# Reading a Nanobody Interface, Edit by Edit

The target is a thiamine pyrophosphate enzyme N-terminal TPP-binding domain-containing protein from Pseudomonadota; the sequence shown may be one domain of it.

Target sequence: MDVHDMIHDRLRETGVTLAATLPDDWVAPLIGRIDRDPEMRHVPVAREAEAIAVCSGAFFGGVRSVAVMGATGLLTCMGELATLNLRHQIPVFIVASRRGSIDDHRVYQEVQGRRTFAVLDAYDFPYHVVERTEDLGCIPDAYEACRLQKRPFVLFLARKLVKGAAA

Starting nanobody, the first reference, numbered sequentially along the chain: QVQLQESGGGLVQSGGSLRLSCAASRNIDGIRLFGWYRQAPGNQRELVASIFKYVPNFYVDSVKGRFTISRDIAENTVYLQMNSLNPEDTAVYYCKGSEYYGGDYEDYWGKGTQVTVSS

Co-folded model of the target and the binder:
């Protein structure tokens, strides 16, 4: 079973029926599975803040949702996450690639990764990094943690998870 | 069916410590979420801390750095270590366990244990 099938199955198991997505090379296969799923409404958007707004609206409608994007794109909407979701206690569950797919320089990727976590820590946004397929059982727990904490929760998909077991 | 029994409450001076225990009637390895809640007289029951099987523990802001939630699978027990207690921590503390079935969590509650912090 492909890892993106496993992630999609876990989102379905969690009861997610709406996904707001932005393109990213690492999550494109997951987005494709979401798009083909007749029981999941796929909302492709042009900006990360739009994905946040769609998922925040779904919360008020009692609909379980996920925002899917890249880590670089996540950084572009930190202000919106703080002023909408954190301030008003609106949970939003975000699945993000851990690295930017455009930036292939190894040193730059390490620096970018550390800066992303430092930014999340400064805003007190919880996150978890999934590195192995046997740990995908965390998806329902992460969703419930997001609901209980009443703030954004970011689940990061590590390179070795989405690129296979290239160790 | 899971039965939960809290213990370890009592009277303690401000600045003191207590450890609450939540003993489960069966193996807790399959229970994915435990939480500690508290209820002061006249108030709503509020979440204090949660422990998950797969993601980091959560603490409300008022207890961060002072309280630690943990579990011991061998003893079928969940703990809440409470340090630097102050009178605002006075409440009945409840243990909640939640099992994950078919895309949803089903909850079990203990009967509560009283914590009283004197000035």
């Amino acid at each position: 079973m492909d890892v993106h099938d496993m992630i999609h199955d876990r989102l379905r198991e969690t009861g997610v029926t709406l996904a707001a997505t932005l393109p990213d090379d690492w999550v494109a296969p997951l987005i494709g599975r979401i798009d083909r799923d007749p029981e999941m409404r796929h909302v492709p958007v042009a900006r990360e803040a739009e994905a946040i707004a769609v998922c925040s609206g779904a919360f008020f409608g009692g609909v379980r949702s996920v925002a899917v994007m890249g880590a670089t794109g996540l950084l572009t909407c930190m202000g919106e996450l703080a002023t909408l979701n954190l301030r008003h206690q609106i949970p939003v569950f975000i699945v993000a690639s851990r690295r930017g797919s455009i930036d292939d320089h190894r040193v730059y990727q390490e620096v970018q990764g550390r800066r992303t976590f430092a930014v999340l820590d400064a805003y007190d946004f919880p996150y978890h990094v999934v590195e192995r397929t046997e740990d995908l059982g965390c998806i329902p727990d992460a969703y419930e943690a997001c609901r209980l904490q009443k703030r954004p929760f970011v689940l990061f998909l590590a390179r070795k998870l989405v690129k296979g077991a290239a160790a | 069916q899971v039965q939960l029994q809290e213990s370890g409450g009592g009277l303690v001076q401000s600045g003191g410590s207590l450890r609450l225990s939540c003993a489960a009637s069966r193996n807790i390895d399959g229970i994915r979420l435990f939480g500690w809640y508290r209820q002061a007289p006249g108030n709503q029951r509020e979440l204090v801390a949660s422990i998950f099987k797969y993601v980091p523990n959560f603490y409300v802001d008022s207890v961060k750095g002072r309280f630690t939630i943990s579990r011991d699978i061998a003893e079928n027990t969940v703990y809440l270590q409470m340090n630097s207690l102050n009178p605002e921590d006075t409440a009945v503390y409840y243990c909640k366990g939640s099992e994950y079935y078919g895309g949803d969590y089903e909850d079990y509650w203990g009967k509560g244990t009283q914590v009283t912090v004197s000035s």

Every structure and every ranking below is computed; no binding has been measured.

## The CDR2 tip: positions 54 and 55

The first mutant carries aspartate in place of Tyr54, and it ranks far worse, so the reference stands. In the reference, the binder's Tyr54 lies in CDR2, where its side chain rests against the target's Gly137, Cys138 and Asp141, while its backbone hydrogen-bonds to His128 and Asp141. With aspartate there, the prediction no longer places the binder confidently, so no new contacts can be read. Aspartate lacks the broad aromatic ring, and that loss probably matters.

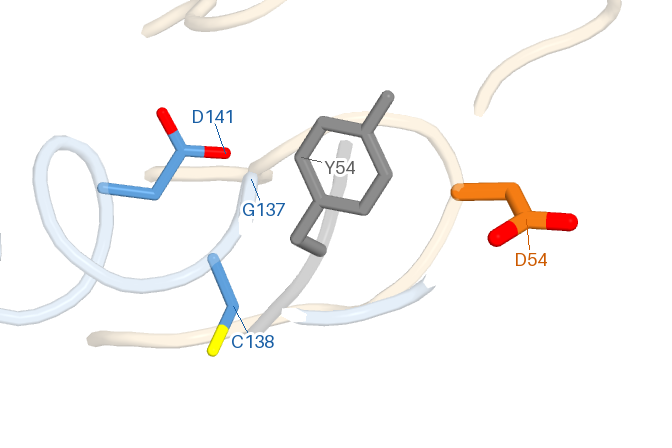
Aspartate in place of Tyr54, laid onto the earlier design's pose, with the old side chain in gray, the new one in orange and the target's Gly137, Cys138 and Asp141 in blue. Throughout, dashed lines are the polar contacts of just the one model drawn; the text counts only contacts that most of the models share.

Next door, asparagine in place of Val55 also ranks far worse and is not kept. Val55 of the binder sits against the target's His128, Asp141 and Ala142. Asparagine is close to valine in size but polar, and again the model offers no dependable placement. The likely trouble is a polar group where the reference has a purely hydrophobic one.

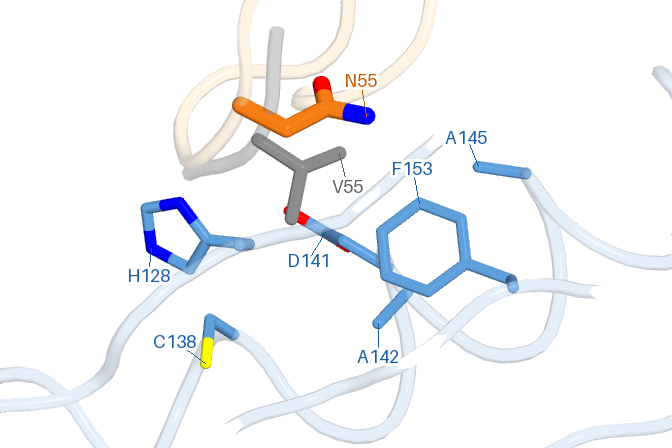
Asparagine in place of Val55, laid onto the earlier design's pose, near the target's His128, Cys138, Asp141, Ala142, Ala145 and Phe153.

## Two aromatic positions: 100 in CDR3 and 52 in CDR2

Phenylalanine in place of Tyr100 ranks about the same as the reference, which therefore stays. The binder's Tyr100, in CDR3, lies against the target's Glu13 and Pro140, and its side chain hydrogen-bonds to the backbone of Glu13. Phenylalanine keeps both neighbours and gives up only the hydrogen bond, since it has no hydroxyl. That bond seems to add little to the predicted ranking.

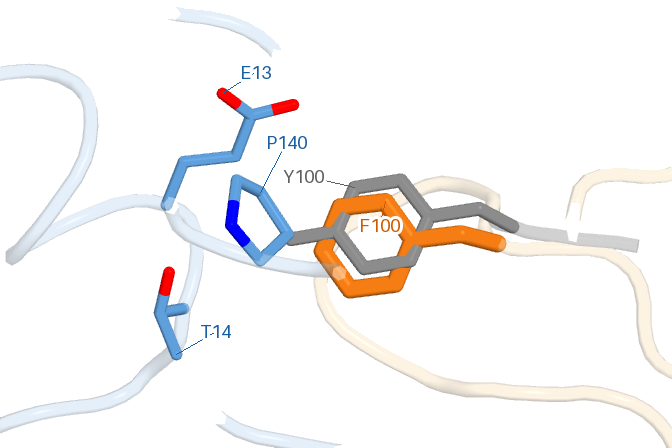
Phenylalanine in place of Tyr100, near the target's Glu13, Thr14 and Pro140.

Histidine in place of Phe52 is a different story: it ranks far worse, and the reference is unchanged. Phe52 sits in CDR2 against the target's Asp141, Glu144 and Ala145. One might expect histidine to suit two acidic neighbours, yet the binder loses its confident placement. Histidine is also a ring, but a smaller and more polar one, so the position may depend on phenylalanine's larger hydrophobic surface.

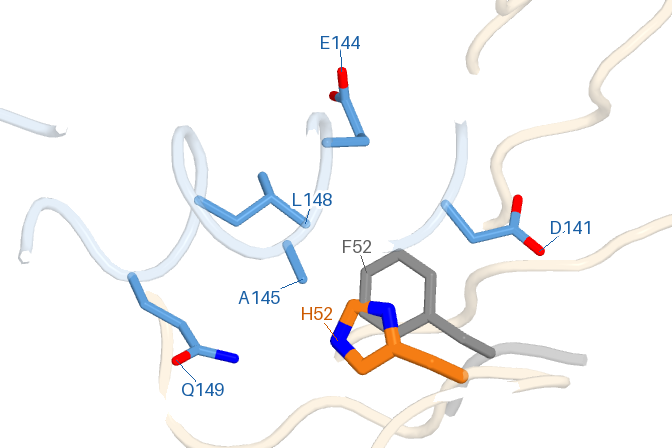
Histidine in place of Phe52, near the target's Asp141, Glu144, Ala145, Leu148 and Gln149.

## From CDR1 back into CDR2: positions 32, 54, 58 and 55

Threonine in place of Arg32 ranks far worse and is dropped. In the reference, the binder's Arg32, in CDR1, forms a salt bridge with the target's Asp141 and hydrogen-bonds through its side chain to the backbone of Gly137, despite having the like-charged Arg10 nearby. Threonine keeps only a hydrogen bond to Asp141, and the whole pose shifts. Ser50 gains a hydrogen bond to Gln149 and Phe52 reaches Ala142 and Phe153, but Phe52 leaves Glu144, and Tyr54 loses both its packing and its backbone hydrogen bond at Asp141. Losing the positive charge opposite Asp141 is the plainest likely cause.

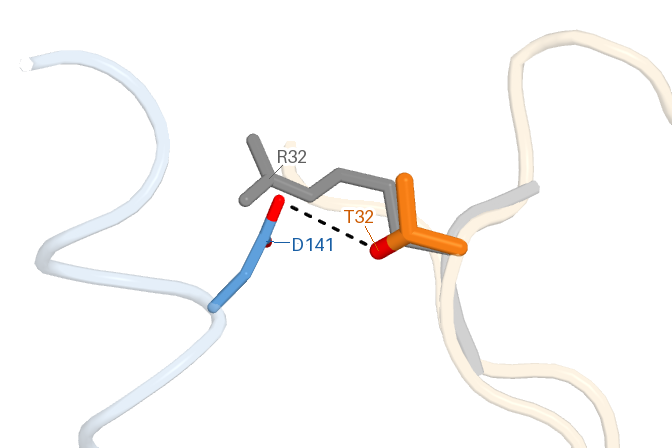
Threonine in place of Arg32, with the old binder laid onto the new pose, near the target's Asp141.

Position 54 is edited again, this time with glycine in place of Tyr54. This mutant too ranks far worse, leaving the reference as it was. The starting contacts are those described for the aspartate edit, and once more no trustworthy placement results. Glycine brings no charge, so repulsion from Asp141 cannot be the whole explanation at this position. What both failed edits share is the missing tyrosine ring.

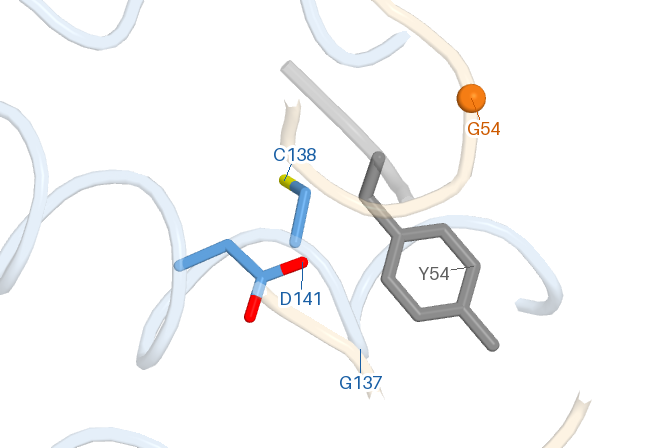
Glycine in place of Tyr54, laid onto the earlier design's pose, near the target's Gly137, Cys138 and Asp141.

Leucine in place of Phe58 ranks better, and this mutant becomes the reference. Phe58, in CDR2, touches the target's Gln149; the smaller, still hydrophobic leucine meets both Leu148 and Gln149. Elsewhere in the binder, Leu33 gains contact with Glu144, Tyr54 with Asp135, and the backbone of Lys53 hydrogen-bonds to Asp141, while Tyr105 loses its hydrogen bond to Asp141. Leucine's hydrophobic match with Leu148 may contribute to the gain.

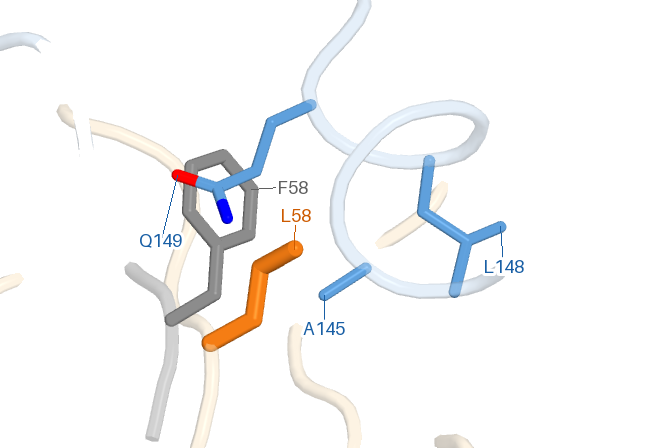
Leucine in place of Phe58, near the target's Ala145, Leu148 and Gln149.

On that new reference, isoleucine in place of Val55 ranks better as well, and it is carried forward. Valine here touches the target's His128, Cys138, Asp141 and Ala142; isoleucine keeps the first three and loses Ala142. Phe52 also leaves Glu144, and Tyr100 gives up its contact with Thr14 and its side-chain hydrogen bond to that residue's backbone. The contacts listed therefore do not explain the improvement. Isoleucine is slightly larger and equally hydrophobic, which at least agrees with the poor showing of asparagine.

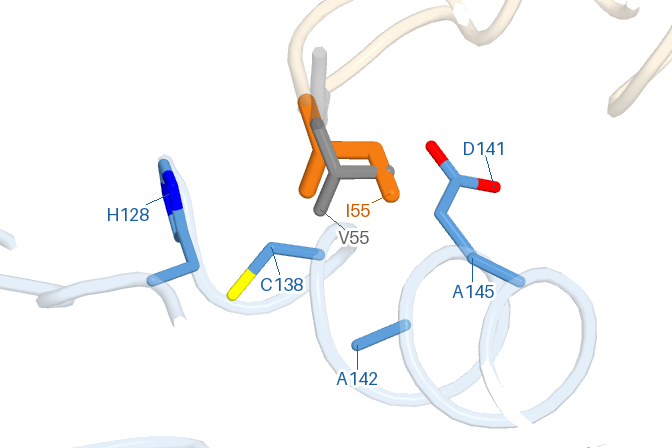
Isoleucine in place of Val55, near the target's His128, Cys138, Asp141, Ala142 and Ala145.

## The CDR3 edge and the CDR2 ring: positions 105, 52 and 103

Aspartate in place of Tyr105 ranks about the same, so the reference does not move. In this reference the binder's Tyr105, in CDR3, only grazes the target's Glu13, Thr14, Arg64 and Pro140. Aspartate forms a salt bridge with Arg64 but also comes close to the like-charged Glu144, and the binder's Arg32 gains contact with Asp141. Attraction on one side and repulsion on the other may roughly cancel.

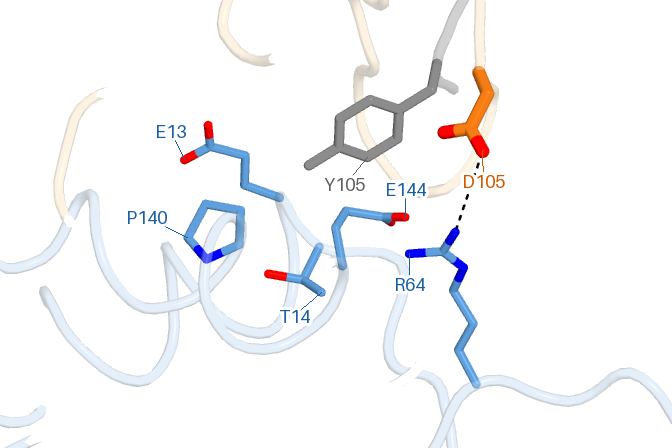
Aspartate in place of Tyr105, near the target's Glu13, Thr14, Arg64, Pro140 and Glu144.

Aspartate in place of Phe52 ranks far worse and is left behind. Phe52 now rests against the target's Asp141 and Ala145. With aspartate, confidence in the placement disappears. As with histidine, the hydrophobic ring is gone, and here a negative charge is also set beside the acidic Asp141, which probably does not help.

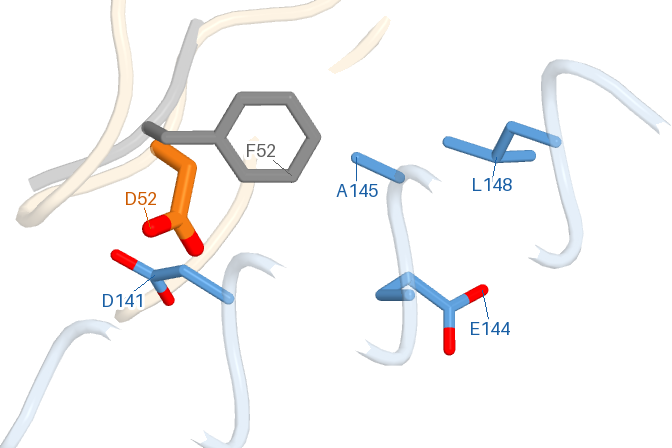
Aspartate in place of Phe52, laid onto the earlier design's pose, near the target's Asp141, Glu144, Ala145 and Leu148.

Proline in place of Gly103 ranks better and becomes part of the reference. Gly103, in CDR3, has no steady contact with the target, and proline makes only slight contact with Gly15 and Arg64. The larger changes lie elsewhere in the binder. Phe52 regains Glu144, Pro56 meets His128 and Tyr100 hydrogen-bonds to Asp141, while Arg32 leaves Pro140, Leu47 leaves Leu148 and the backbone of Lys53 loses its hydrogen bond to Asp141. Proline is less flexible than glycine, so a steadier loop is possible, but the contacts cannot confirm it.

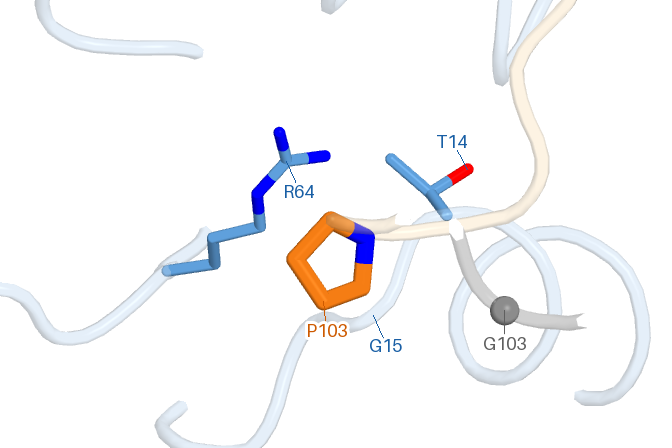
Proline in place of Gly103, with the old binder laid onto the new pose, near the target's Thr14, Gly15 and Arg64.

## Away from the contact and back again: positions 98, 55, 100 and 28

Threonine in place of Ser98 ranks about the same and is not adopted. Although it belongs to CDR3, residue 98 has no steady contact with the target before or after. The two side chains are also similar, small and polar, so little change is unsurprising.

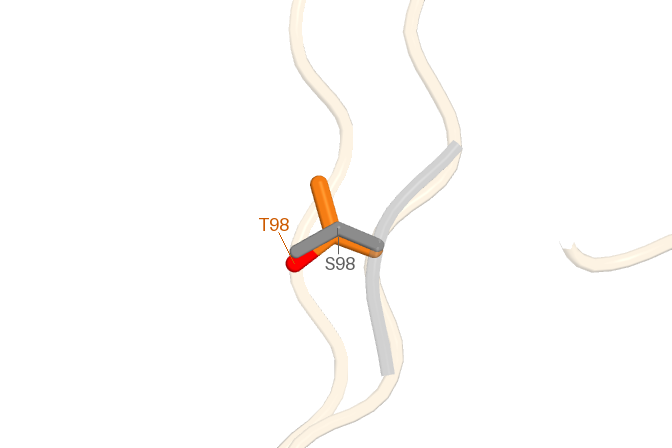
Threonine in place of Ser98, with no target residue close enough to be drawn.

Tyrosine in place of Ile55 comes out level with the reference, which is kept. Isoleucine touches the target's His128, Cys138 and Asp141; the larger tyrosine gives up Cys138 but reaches His128, Asp141, Ala142, Ala145 and Phe153. The binder's Pro103 also gains contact with Arg64. Against this, Arg32 loses its side-chain hydrogen bond to the backbone of Gly137, Tyr54 leaves Gly137 and Tyr100 leaves Pro140. The wider reach of a bigger side chain may be offset by these losses.

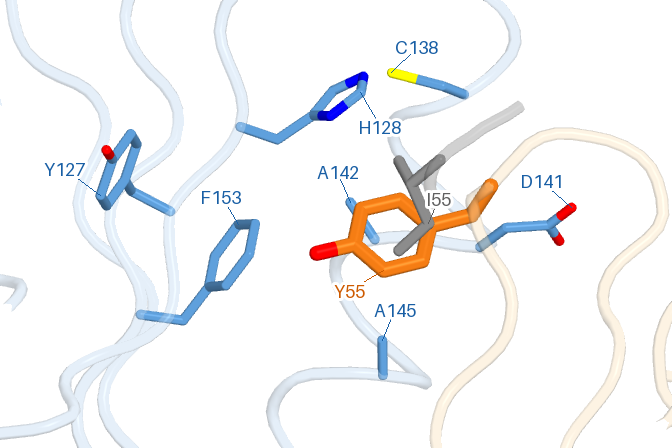
Tyrosine in place of Ile55, near the target's Tyr127, His128, Cys138, Asp141, Ala142, Ala145 and Phe153.

Glycine in place of Tyr100 also ranks about the same, and the reference holds. Tyr100 now lies against the target's Pro140 and Glu144 and hydrogen-bonds to Asp141; glycine has no steady contact at all. The binder's Tyr101 loses Glu13, and Gly102 loses backbone hydrogen bonds to Glu13 and Arg64. In return, Arg32 forms a salt bridge with Glu13, Leu47 meets Leu148 and the backbone of Lys53 hydrogen-bonds to Asp141. These gains may compensate, and together with the phenylalanine result they suggest that tyrosine is not essential here.

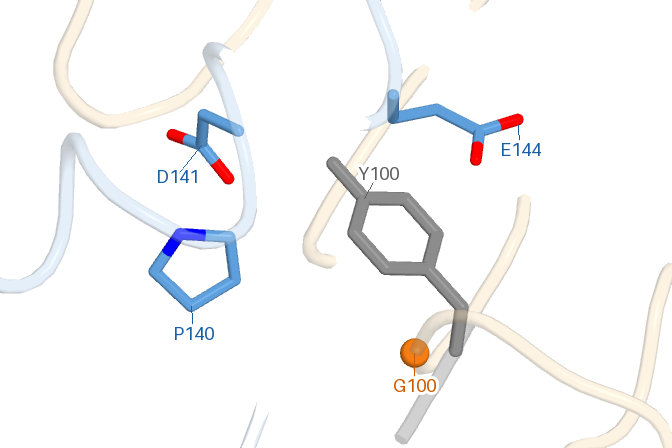
Glycine in place of Tyr100, near the target's Pro140, Asp141 and Glu144.

Threonine in place of Ile28 ranks about the same and is not carried forward. This CDR1 residue has no steady contact with the target in either form. Swapping a hydrophobic side chain for a smaller polar one there seems to leave the predicted interface undisturbed.

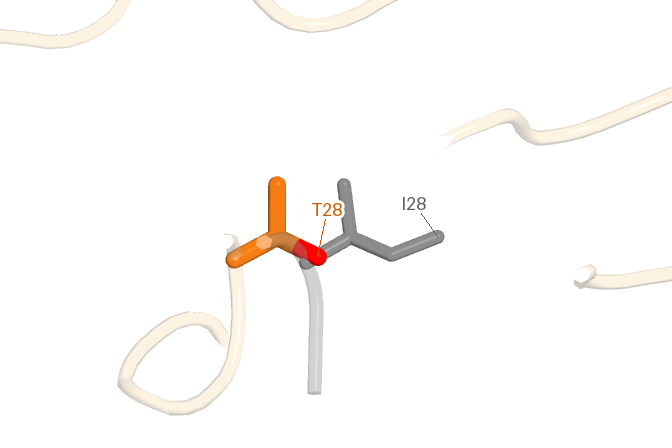
Threonine in place of Ile28, with no target residue close enough to be drawn.

The best design overall is thus the starting nanobody with leucine at 58, isoleucine at 55 and proline at 103. It is predicted to rank far better than the start.

Final nanobody: QVQLQESGGGLVQSGGSLRLSCAASRNIDGIRLFGWYRQAPGNQRELVASIFKYIPNLYVDSVKGRFTISRDIAENTVYLQMNSLNPEDTAVYYCKGSEYYGPDYEDYWGKGTQVTVSS

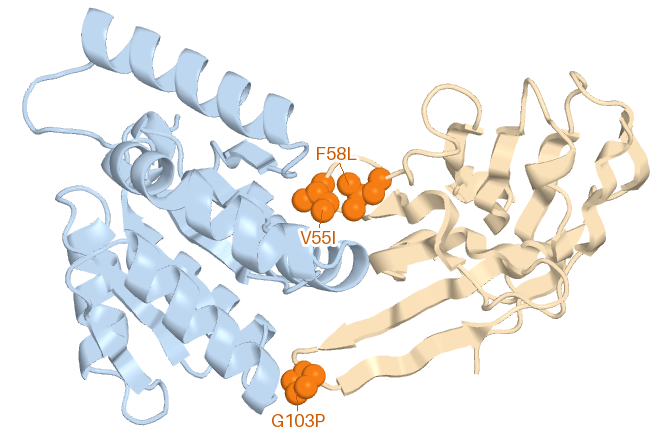
The whole final complex, with the target in pale blue, the binder in pale orange and the side chains that differ from the start as orange spheres.

## What this target wants from a binder

The predictions favor a CDR2 built around hydrophobic and aromatic side chains, set against the target's stretch from Gly137 to Gln149 and its neighbour His128. Position 52 favors phenylalanine; histidine and aspartate both fare far worse. Position 54 favors tyrosine, with neither aspartate nor glycine an adequate substitute. Position 55 favors isoleucine over valine, accepts tyrosine about equally well, and does poorly with polar asparagine. Position 58 favors leucine over phenylalanine.

In CDR1, position 32 favors arginine, whose positive charge answers Asp141; threonine's hydrogen bond is not enough in the model. CDR3 is more forgiving where it was tested. Tyrosine at 100 can become phenylalanine or glycine, and tyrosine at 105 can become aspartate, with little predicted change. Proline at 103 is favored over glycine, for reasons the contacts leave open.

What to avoid, on these predictions, is trading the hydrophobic surface at 52 or 55 for polarity, removing the ring at 54, or giving up the positive charge at 32. A negative charge beside Asp141 and Glu144 is a doubtful choice too, though at 105, where Arg64 is within reach, it is tolerated. Edits at 28 and 98, away from the target, offer little either way.